Substitutions in a nanobody against ribosomal protein uL18

We begin with a glutamate on a helix of our target, the bacterial large ribosomal subunit protein uL18. It sits in mixed company, with a lysine next door and a cluster of leucines close by, so a binder arriving here meets charge and oily surface together.

Here is the target: MKVLLRSKRSRAKTKGSASRPRLSVFRSNRFVYTQIIDDEKGVTLVSANEKELKLEGKAVEKAKELGLLIAKKAKAAKISAIVFDRGSYKYHGRVKQIAEGAREGGLKF

And here is our starting nanobody: QLQLVESGGGLVQAGGSMRLSCAASRNIGDDYVGWHRQAPGKQRELVAKIYGSSIYYADSVKGRFTISRDNTKNTVYLQMNSLKVEDTAVYYCAALDVFSQKLYWGQGTQVTVSS

Computed backbone of the complex, before any changes:
């Protein structure tokens, strides 16, 4: 009874498939990283984080460059279409810039 | 392996202009390229970078320097206008191979701005 009431109903989670895997954004204390996930197989297909770019400059610029990076890795893995998963983050600022970079890099969503 | 060759440096009077080129040995598309400089007695610093449409300039050069890319020539340019004596440095280009996470450097080109 009380245990069921504590079970917070999660938002409907975005799911990816092999044909349209999920691009997920995750922010840690110091870094942002992205993954492209096939939810049907439960595997990460590609991933990228801010450290891979030797990034310099403002956080917004780094976020766009991270989007470009994950798109380049995705295309090398023959992934052209994704479902963008902002998770619990609002679609603005760094999350929006990651999406814009991913689109500029050629991912469709 | 990626090789980078800088060119275009030399002596210029203050207030003048100069364009640096960074030619890559293979197609690098829209990949990261940065221009760095090292003045005598100073640490190397990032001056400008380009990655896709993402462009950054250091505050010391903003409004005076312009980075651009010509993918048909595998070349990135740094247009330097309104040059100051403090812009005197060896300028290096660097390109990131995102799959190996290796940063490749050119040998540098000297820019000397005389008063």
């Amino acid at each position: 009874m009380k245990v069921l009431l504590r079970s917070k109903r999660s938002r409907a989670k975005t799911k990816g498939s092999a044909s349209r895997p999920r691009l997920s954004v995750f922010r840690s204390n110091r870094f942002v990283y992205t993954q492209i996930i096939d939810d049907e197989k439960g595997v990460t297909l590609v991933s990228a984080n801010e450290k891979e770019l030797k990034l310099e400059g403002k956080a917004v610029e780094k976020a766009k460059e991270l989007g470009l990076l994950i798109a380049k890795k995705a295309k090398a893995a023959k992934i052209s279409a994704i479902v963008f998963d902002r998770g619990s983050y609002k679609y603005h600022g760094r999350v929006k810039q990651i999406a814009e970079g991913a689109r500029e890099g050629g991912l469709k969503f | 392996q990626l090789q980078l060759v800088e060119s275009g440096g030399g002596l210029v009077q203050a207030g003048g202009s100069m364009r640096l080129s960074c030619a890559a040995s293979r197609n690098i598309g829209d990949d990261y390229v940065g221009w760095h400089r090292q003045a005598p007695g100073k640490q190397r610093e990032l001056v400008a970078k380009i990655y896709g449409s993402s462009i950054y300039y250091a505050d010391s050069v903003k409004g005076r320097f312009t980075i651009s890319r010509d993918n048909t020539k595998n070349t990135v340019y740094l247009q330097m206008n309104s040059l100051k004596v403090e812009d005197t440095a060896v300028y290096y280009c660097a390109a990131l191979d995102v799959f190996s996470q290796k940063l490749y450097w050119g040998q540098g080109t000297q820019v000397t701005v005389s008063s």

Every structure and binding outcome we discuss is computed, and none is measured. Residues are numbered sequentially along each chain, without an antibody numbering scheme.

That glutamate is the target's E65, and at the outset the binder's K49, Y51 and S54, all in CDR2, gather around it. CDR1 and CDR3 meet the same helix farther along, near the target's K72. Each round changes the best design so far, which we call the incumbent, and is judged against it.

Round 1. If the binder is given D to K at position 31, it is predicted to bind the target far worse. This CDR1 aspartate rests against the target's K72 and forms a salt bridge with it. A lysine would face a like charge, which may be why the variant has no dependable placement on the target. We keep the starting design.

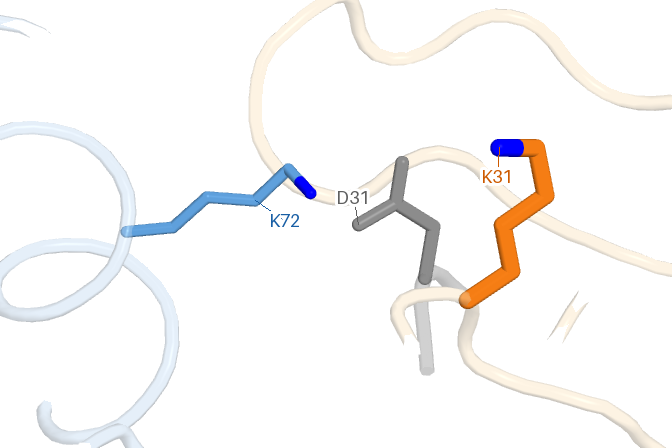
D to K at binder position 31 beside target K72, with the old side chain gray, the new one orange and target residues blue. Each close-up shows one of several predicted models, with close polar atoms joined by dashes; the discussion ignores those that don't recur across predictions.

Round 2. With S to D introduced at position 53, predicted affinity falls steeply. The CDR2 serine hydrogen-bonds to the target's K64 and E104, and its backbone also bonds to E104. Aspartate might suit the lysine, but it plausibly repels the glutamate. The variant's position is too uncertain to check that, and serine stays.

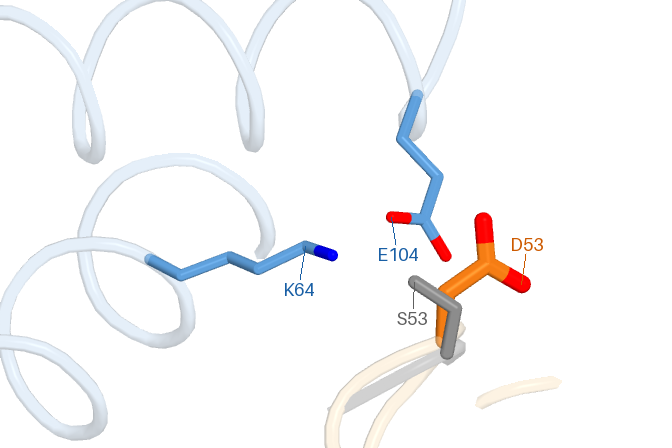
S to D at position 53, overlaid on the incumbent's pose, with target K64 and E104.

Round 3. If Y to L at position 51 and F to R at position 99 go ahead, the incumbent is expected to remain much the better binder. In CDR2, Y51 lies against the target's E65 and L68 and hydrogen-bonds to the backbone of L69. In CDR3, F99 covers the target's K72, K73 and A76. Both rings disappear, and arginine brings positive charge toward lysines. No reliable complex emerges, and we cannot divide the blame.

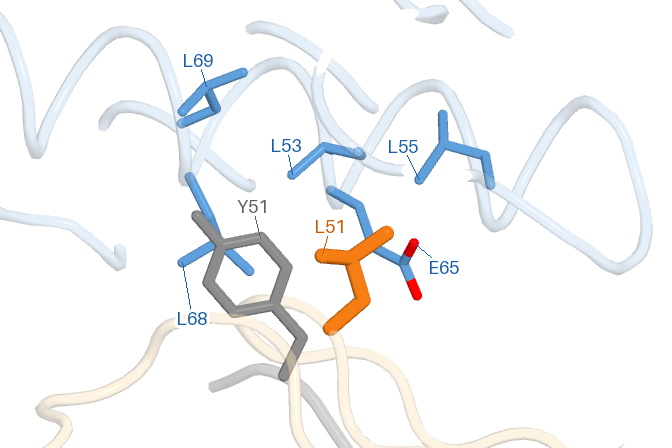
Y to L at position 51, overlaid on the incumbent's pose, with target L53, L55, E65, L68 and L69.

Round 4. Upon K to I at position 49 and F to D at position 99, the complex is predicted to form far less readily. The binder's K49 makes a salt bridge to the target's E65 and a hydrogen bond to the backbone of E56. Isoleucine's side chain can do neither, and aspartate offers little of the packing surface of F99. Either loss could explain why this variant finds no settled position.

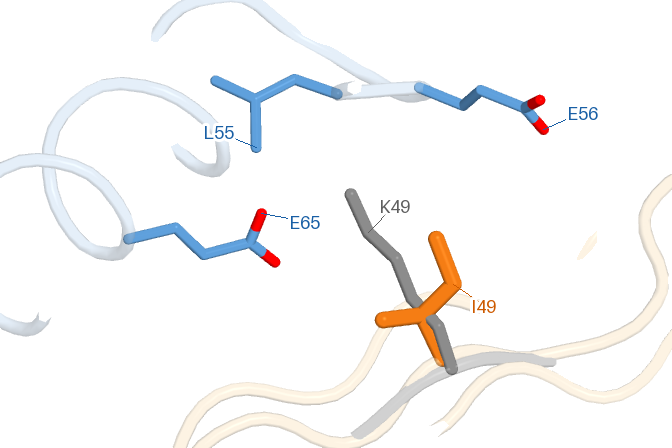
K to I at position 49, overlaid on the incumbent's pose, with target L55, E56 and E65.

Round 5. The variant with Y to W at position 51 and V to E at position 98 is modelled as by far the weaker binder. V98, in CDR3, touches the target's L69 and K72. Glutamate there might bury a charge against leucine, while tryptophan might crowd the space that the tyrosine fills. With no trustworthy structure, both ideas remain inferences.

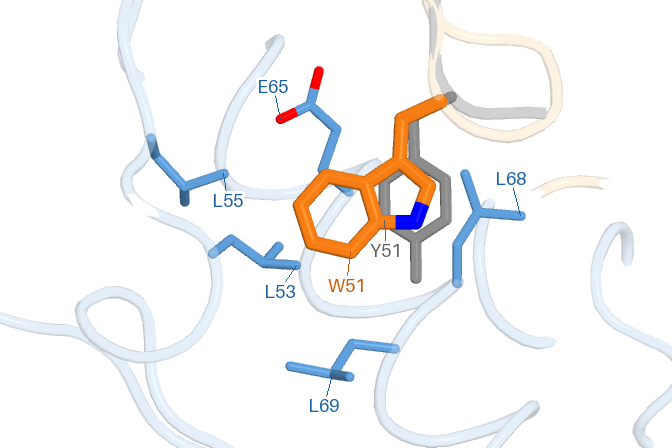
Y to W at position 51, overlaid on the incumbent's pose, with target L53, L55, E65, L68 and L69.

Round 6. Given K to G at position 49 and G to M at position 52, the binder is expected to bind far worse. Glycine removes the lysine's links to the target's E56 and E65. Methionine adds bulk where CDR2 only grazes the target's L68 and E104. The variant cannot be placed reliably, so the starting design is still our incumbent.

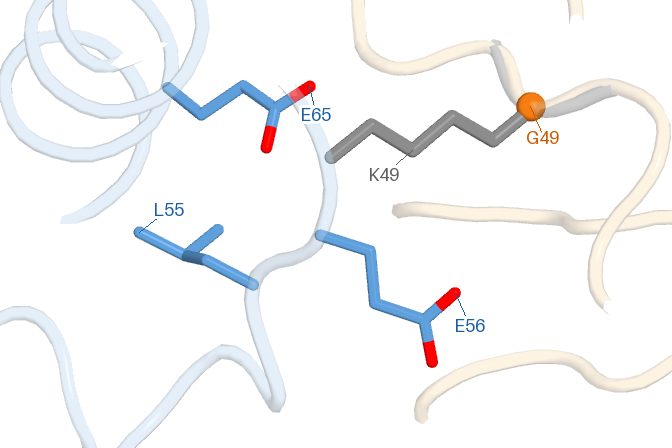
K to G at position 49, overlaid on the incumbent's pose, with target L55, E56 and E65.

Round 7. With Y to H at position 56 and L to V at position 96, predicted affinity rises. The CDR2 tyrosine leans on the target's G57, whereas histidine packs against E61 and hydrogen-bonds to it. In CDR3, the leucine only brushes the target's E52 and K54, while valine settles against K54. The binder's unchanged Y32 also gains packing with the target's L53 and hydrogen bonds to E65 and the L55 backbone. Neither substitution can claim the credit alone, and we carry both forward.

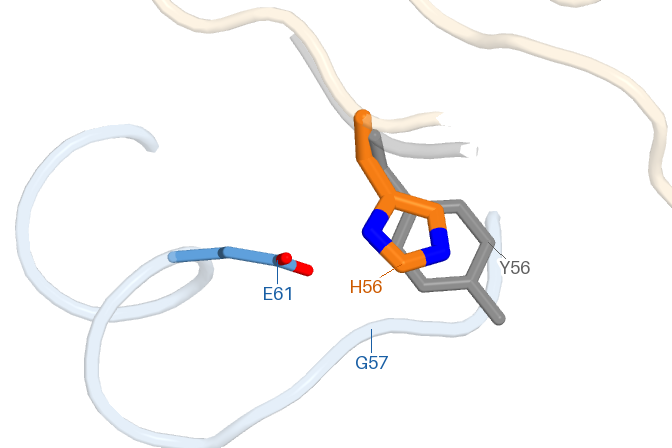
Y to H at position 56, with target G57 and E61.

Round 8. If we make Y to F at position 32 and Y to R at position 51, the incumbent is predicted to stay far ahead. Y32, in CDR1, loses the hydroxyl that bonds to the target's E65 and L55 backbone. Position 51 trades a ring for a flexible, charged chain beside the target's L68 and L69. Either change could hurt, and the variant has no clear binding position.

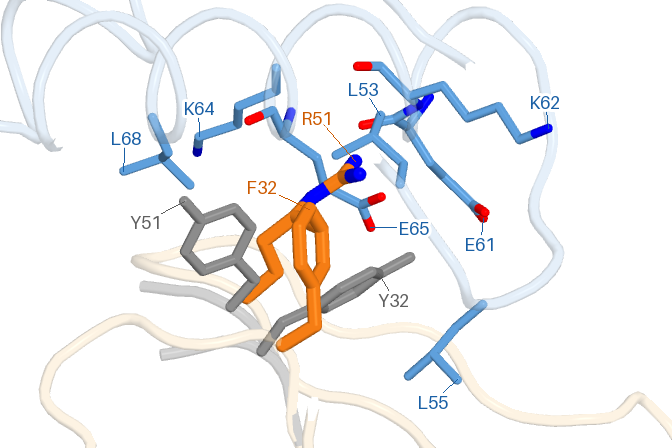
Y to F at position 32 and Y to R at position 51, overlaid on the incumbent's pose, with target residues including L53, L55, E65 and L68.

Round 9. Upon D to Y at position 31, the modelled complex forms far less readily, and its arrangement is uncertain. Tyrosine cannot keep the aspartate's salt bridge to the target's K72. Since lysine also fares badly here, the negative charge itself probably matters, although both replacements are bulkier too.

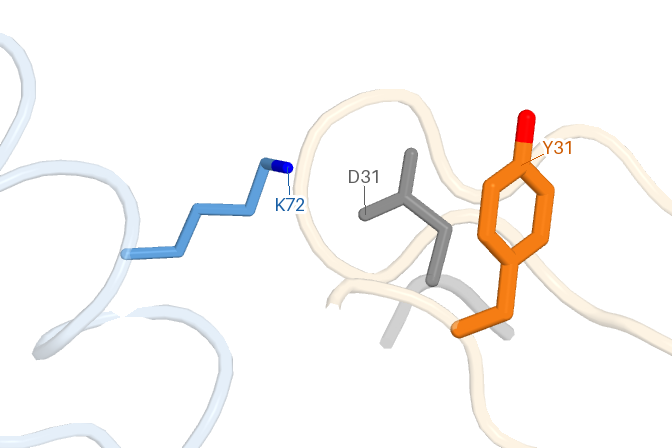
D to Y at position 31, with target K72.

Round 10. The variant with S to N at position 53 and S to Y at position 54 is computed to be much the weaker binder. These CDR2 serines hydrogen-bond to the target, S53 with K64 and E104, and S54 with E65. Larger side chains may not fit so close to the helices, though we have no dependable structure to show it.

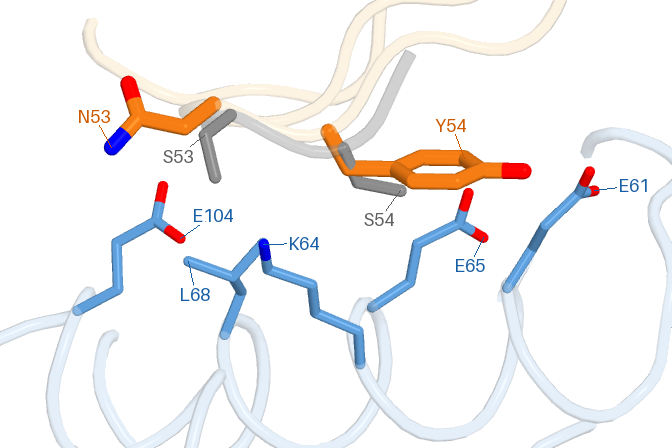
S to N at position 53 and S to Y at position 54, overlaid on the incumbent's pose, with target E61, K64, E65, L68 and E104.

Round 11. If the binder is given K to S at position 49 and H to N at position 56, it is expected to bind far worse. By now its K49 forms salt bridges with the target's E61 and E65, which a short, neutral serine cannot replace. Asparagine may also miss the histidine's hold on E61. The variant's placement is unresolved, and the incumbent stands.

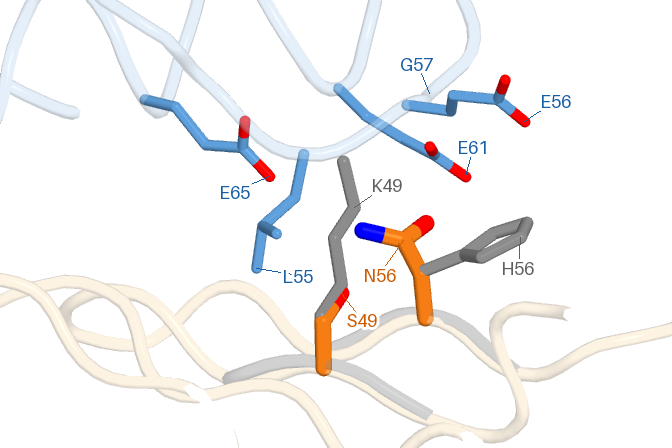
K to S at position 49 and H to N at position 56, overlaid on the incumbent's pose, with target L55, E56, G57, E61 and E65.

Round 12. With V to F introduced at position 98, predicted affinity drops sharply. Valine fits against the target's L69 and K72, while the phenylalanine variant yields no convincing complex. Both side chains are nonpolar, so size or shape is the likelier problem.

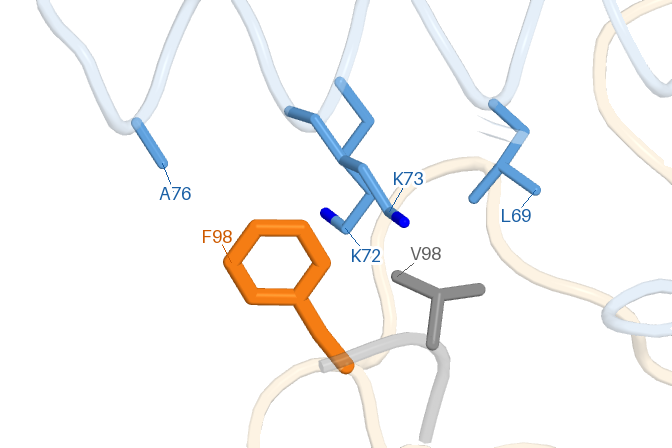
V to F at position 98, overlaid on the incumbent's pose, with target L69, K72, K73 and A76.

Round 13. If Y to I at position 32 goes ahead, the incumbent is predicted to be outperformed. Isoleucine keeps the packing with the target's L53 and L55 but gives up the contact with E65 and the tyrosine's hydrogen bonds. Elsewhere, the binder's D30 now touches the target's K72, its H36 and V96 reach the target's L55, and its Y51 loses the bond to the L69 backbone. A better fit around the leucines may outweigh the lost bonds. This variant becomes the incumbent.

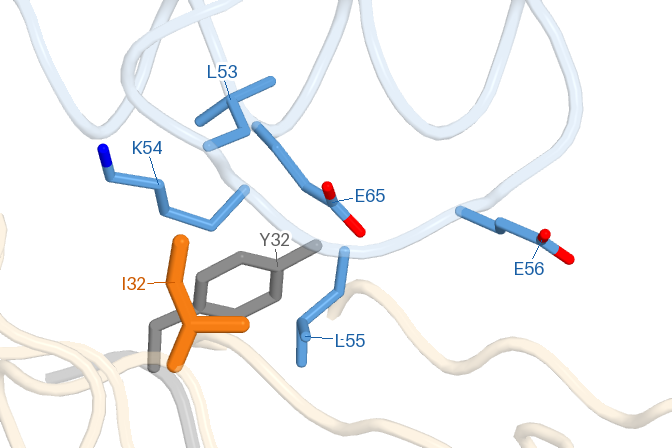
Y to I at position 32, with target L53, K54, L55, E56 and E65.

Round 14. Upon K to N at position 49, the complex is expected to form far less readily, and no reliable arrangement appears. Here the lysine changes alone, so we can assign it the loss. It lies along the target's L55, bonds to the E56 backbone and pairs with E65. Asparagine, like isoleucine, glycine and serine, presumably lacks the necessary reach and charge.

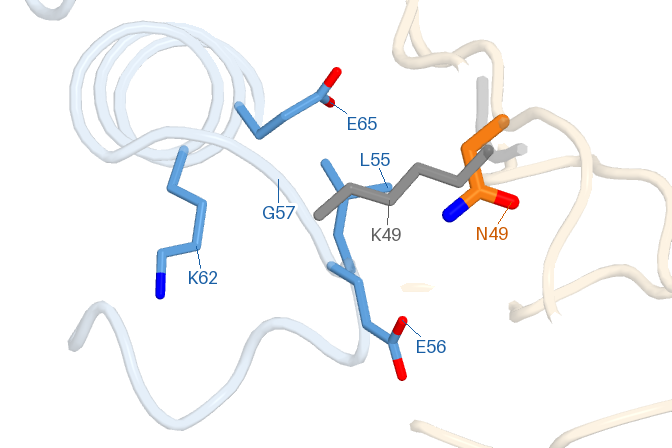
K to N at position 49, with target L55, E56, G57, K62 and E65.

Round 15. The variant with Y to G at position 51 and S to T at position 54 is predicted to be by far the weaker binder. Glycine strips away the ring lying against the target's E65 and L68. Threonine keeps a hydroxyl, but its methyl group might disturb the hydrogen bond to E65. The structure is uncertain, and the effects cannot be separated.

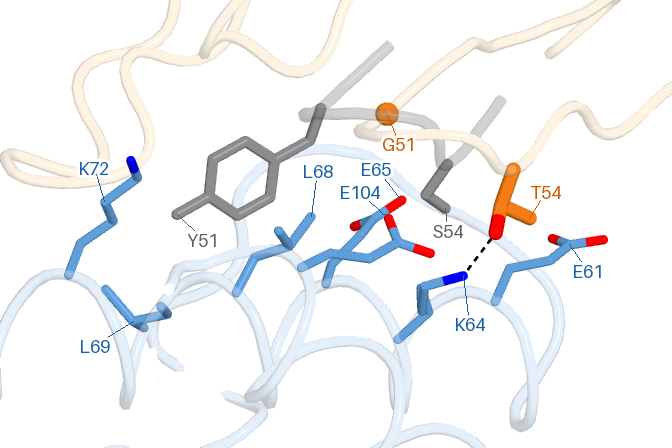
Y to G at position 51 and S to T at position 54, with target residues including K64, E65, L68 and L69.

Round 16. Given G to L at position 52, the binder is predicted to bind worse. Leucine packs against the target's L68, which glycine scarcely reaches, and the binder's Y51 gains contact with L69. But the binder's S53 loses its backbone bond to the target's E104, and S54 loses its bond to E65. The extra packing seems a poor trade, so glycine stays.

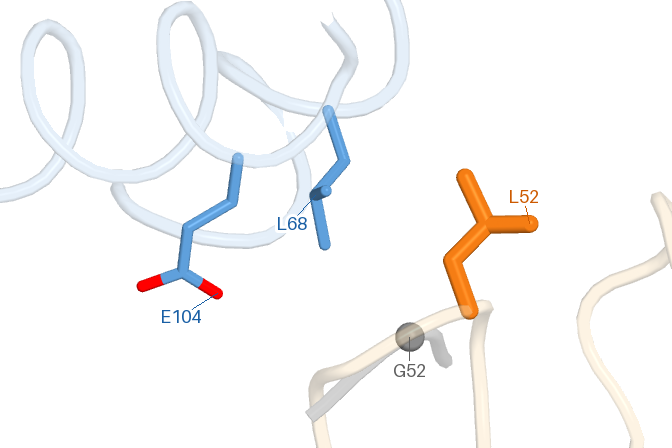
G to L at position 52, with target L68 and E104.

Round 17. With Y to F at position 51 and V to L at position 96, computed affinity rises. Phenylalanine keeps the contacts with the target's E65 and L68 and adds L69 and K72. The incumbent's tyrosine makes no hydrogen bond to the target, so its hydroxyl may be dispensable. Leucine, back at position 96, touches the target's L53 and K54 in place of K54 and L55, and the binder's Q101 gains a hydrogen bond to the target's E52 backbone. The substitutions share the credit, and both are kept.

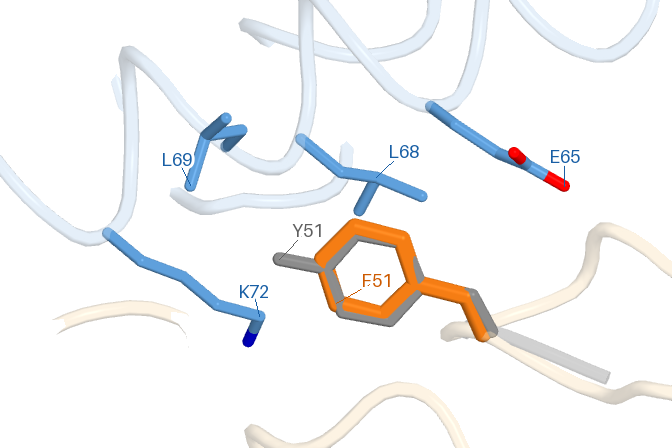
Y to F at position 51, with target E65, L68, L69 and K72.

Round 18. If I to F at position 32 and F to L at position 99 go ahead, the incumbent is expected to remain the better binder. The new ring at 32 extends from the target's L53 to L55 and E65, but leucine at 99 no longer reaches A76. The target's K72 gains packing from the binder's V98 and loses it from D30 and F51, while the binder's S54 loses its bond to E65. The losses apparently outweigh the gains.

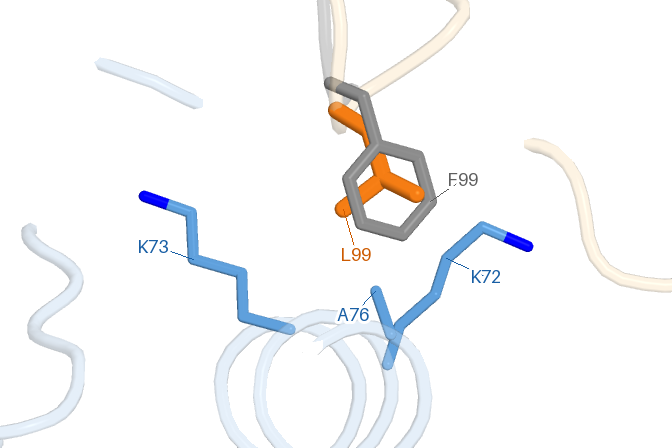
F to L at position 99, with target K72, K73 and A76.

Round 19. Upon S to R at position 53 and F to G at position 99, the complex is predicted to form far less readily. Arginine makes a salt bridge with the target's E104, but it puts a positive charge near K64, where serine offers a hydrogen bond. Glycine at 99 keeps no steady contact, leaving the target's K72, K73 and A76 without their aromatic partner. Both substitutions may contribute, and neither is kept.

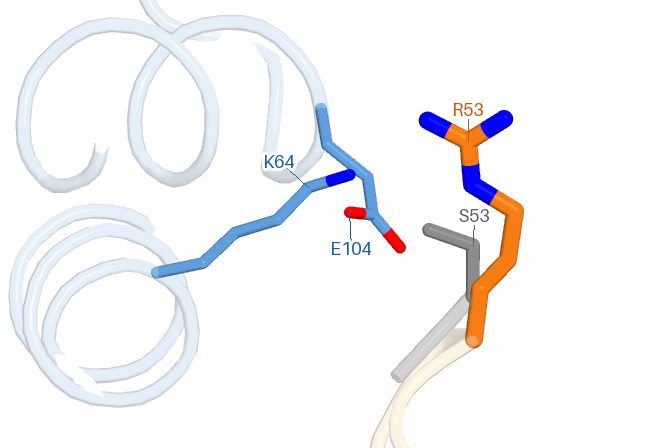
S to R at position 53, with target K64 and E104.

Our best design is therefore the one from round 17: QLQLVESGGGLVQAGGSMRLSCAASRNIGDDIVGWHRQAPGKQRELVAKIFGSSIHYADSVKGRFTISRDNTKNTVYLQMNSLKVEDTAVYYCAALDVFSQKLYWGQGTQVTVSS

It is predicted to bind far better than the start, with a confidently modelled interface. It carries Y to I at position 32, Y to F at position 51 and Y to H at position 56, while position 96 has returned to leucine.

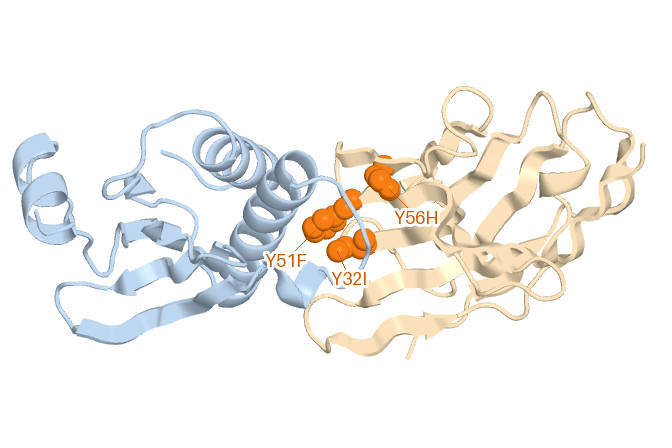
The whole final complex, with the target pale blue, the binder pale orange and the side chains that differ from the start as orange spheres.

So what does this target want? In CDR2, the predictions favor a lysine at 49 to reach the target's E65 and the nearby loop backbone, and a phenylalanine at 51 to lie along the helix. They favor glycine at 52, small hydrogen-bonding serines at 53 and 54, and a histidine at 56 facing the target's E61, although the gains at 51 and 56 each come paired with a change at 96.

Around that core, they favor nonpolar side chains of fitting size: isoleucine at 32 and leucine at 96 by the target's L53, valine at 98 on L69, and phenylalanine at 99 across K72, K73 and A76. CDR1 does best with negative charge near the target's K72, whose salt bridge comes from D31 at the start and from D30 in the best design.

The predictions argue against replacing the binder's K49 or D31, putting a charge at 53 between the target's oppositely charged K64 and E104, adding bulk at 52 or 98, and giving up the rings at 51 and 99, though those rings are only ever removed alongside another substitution.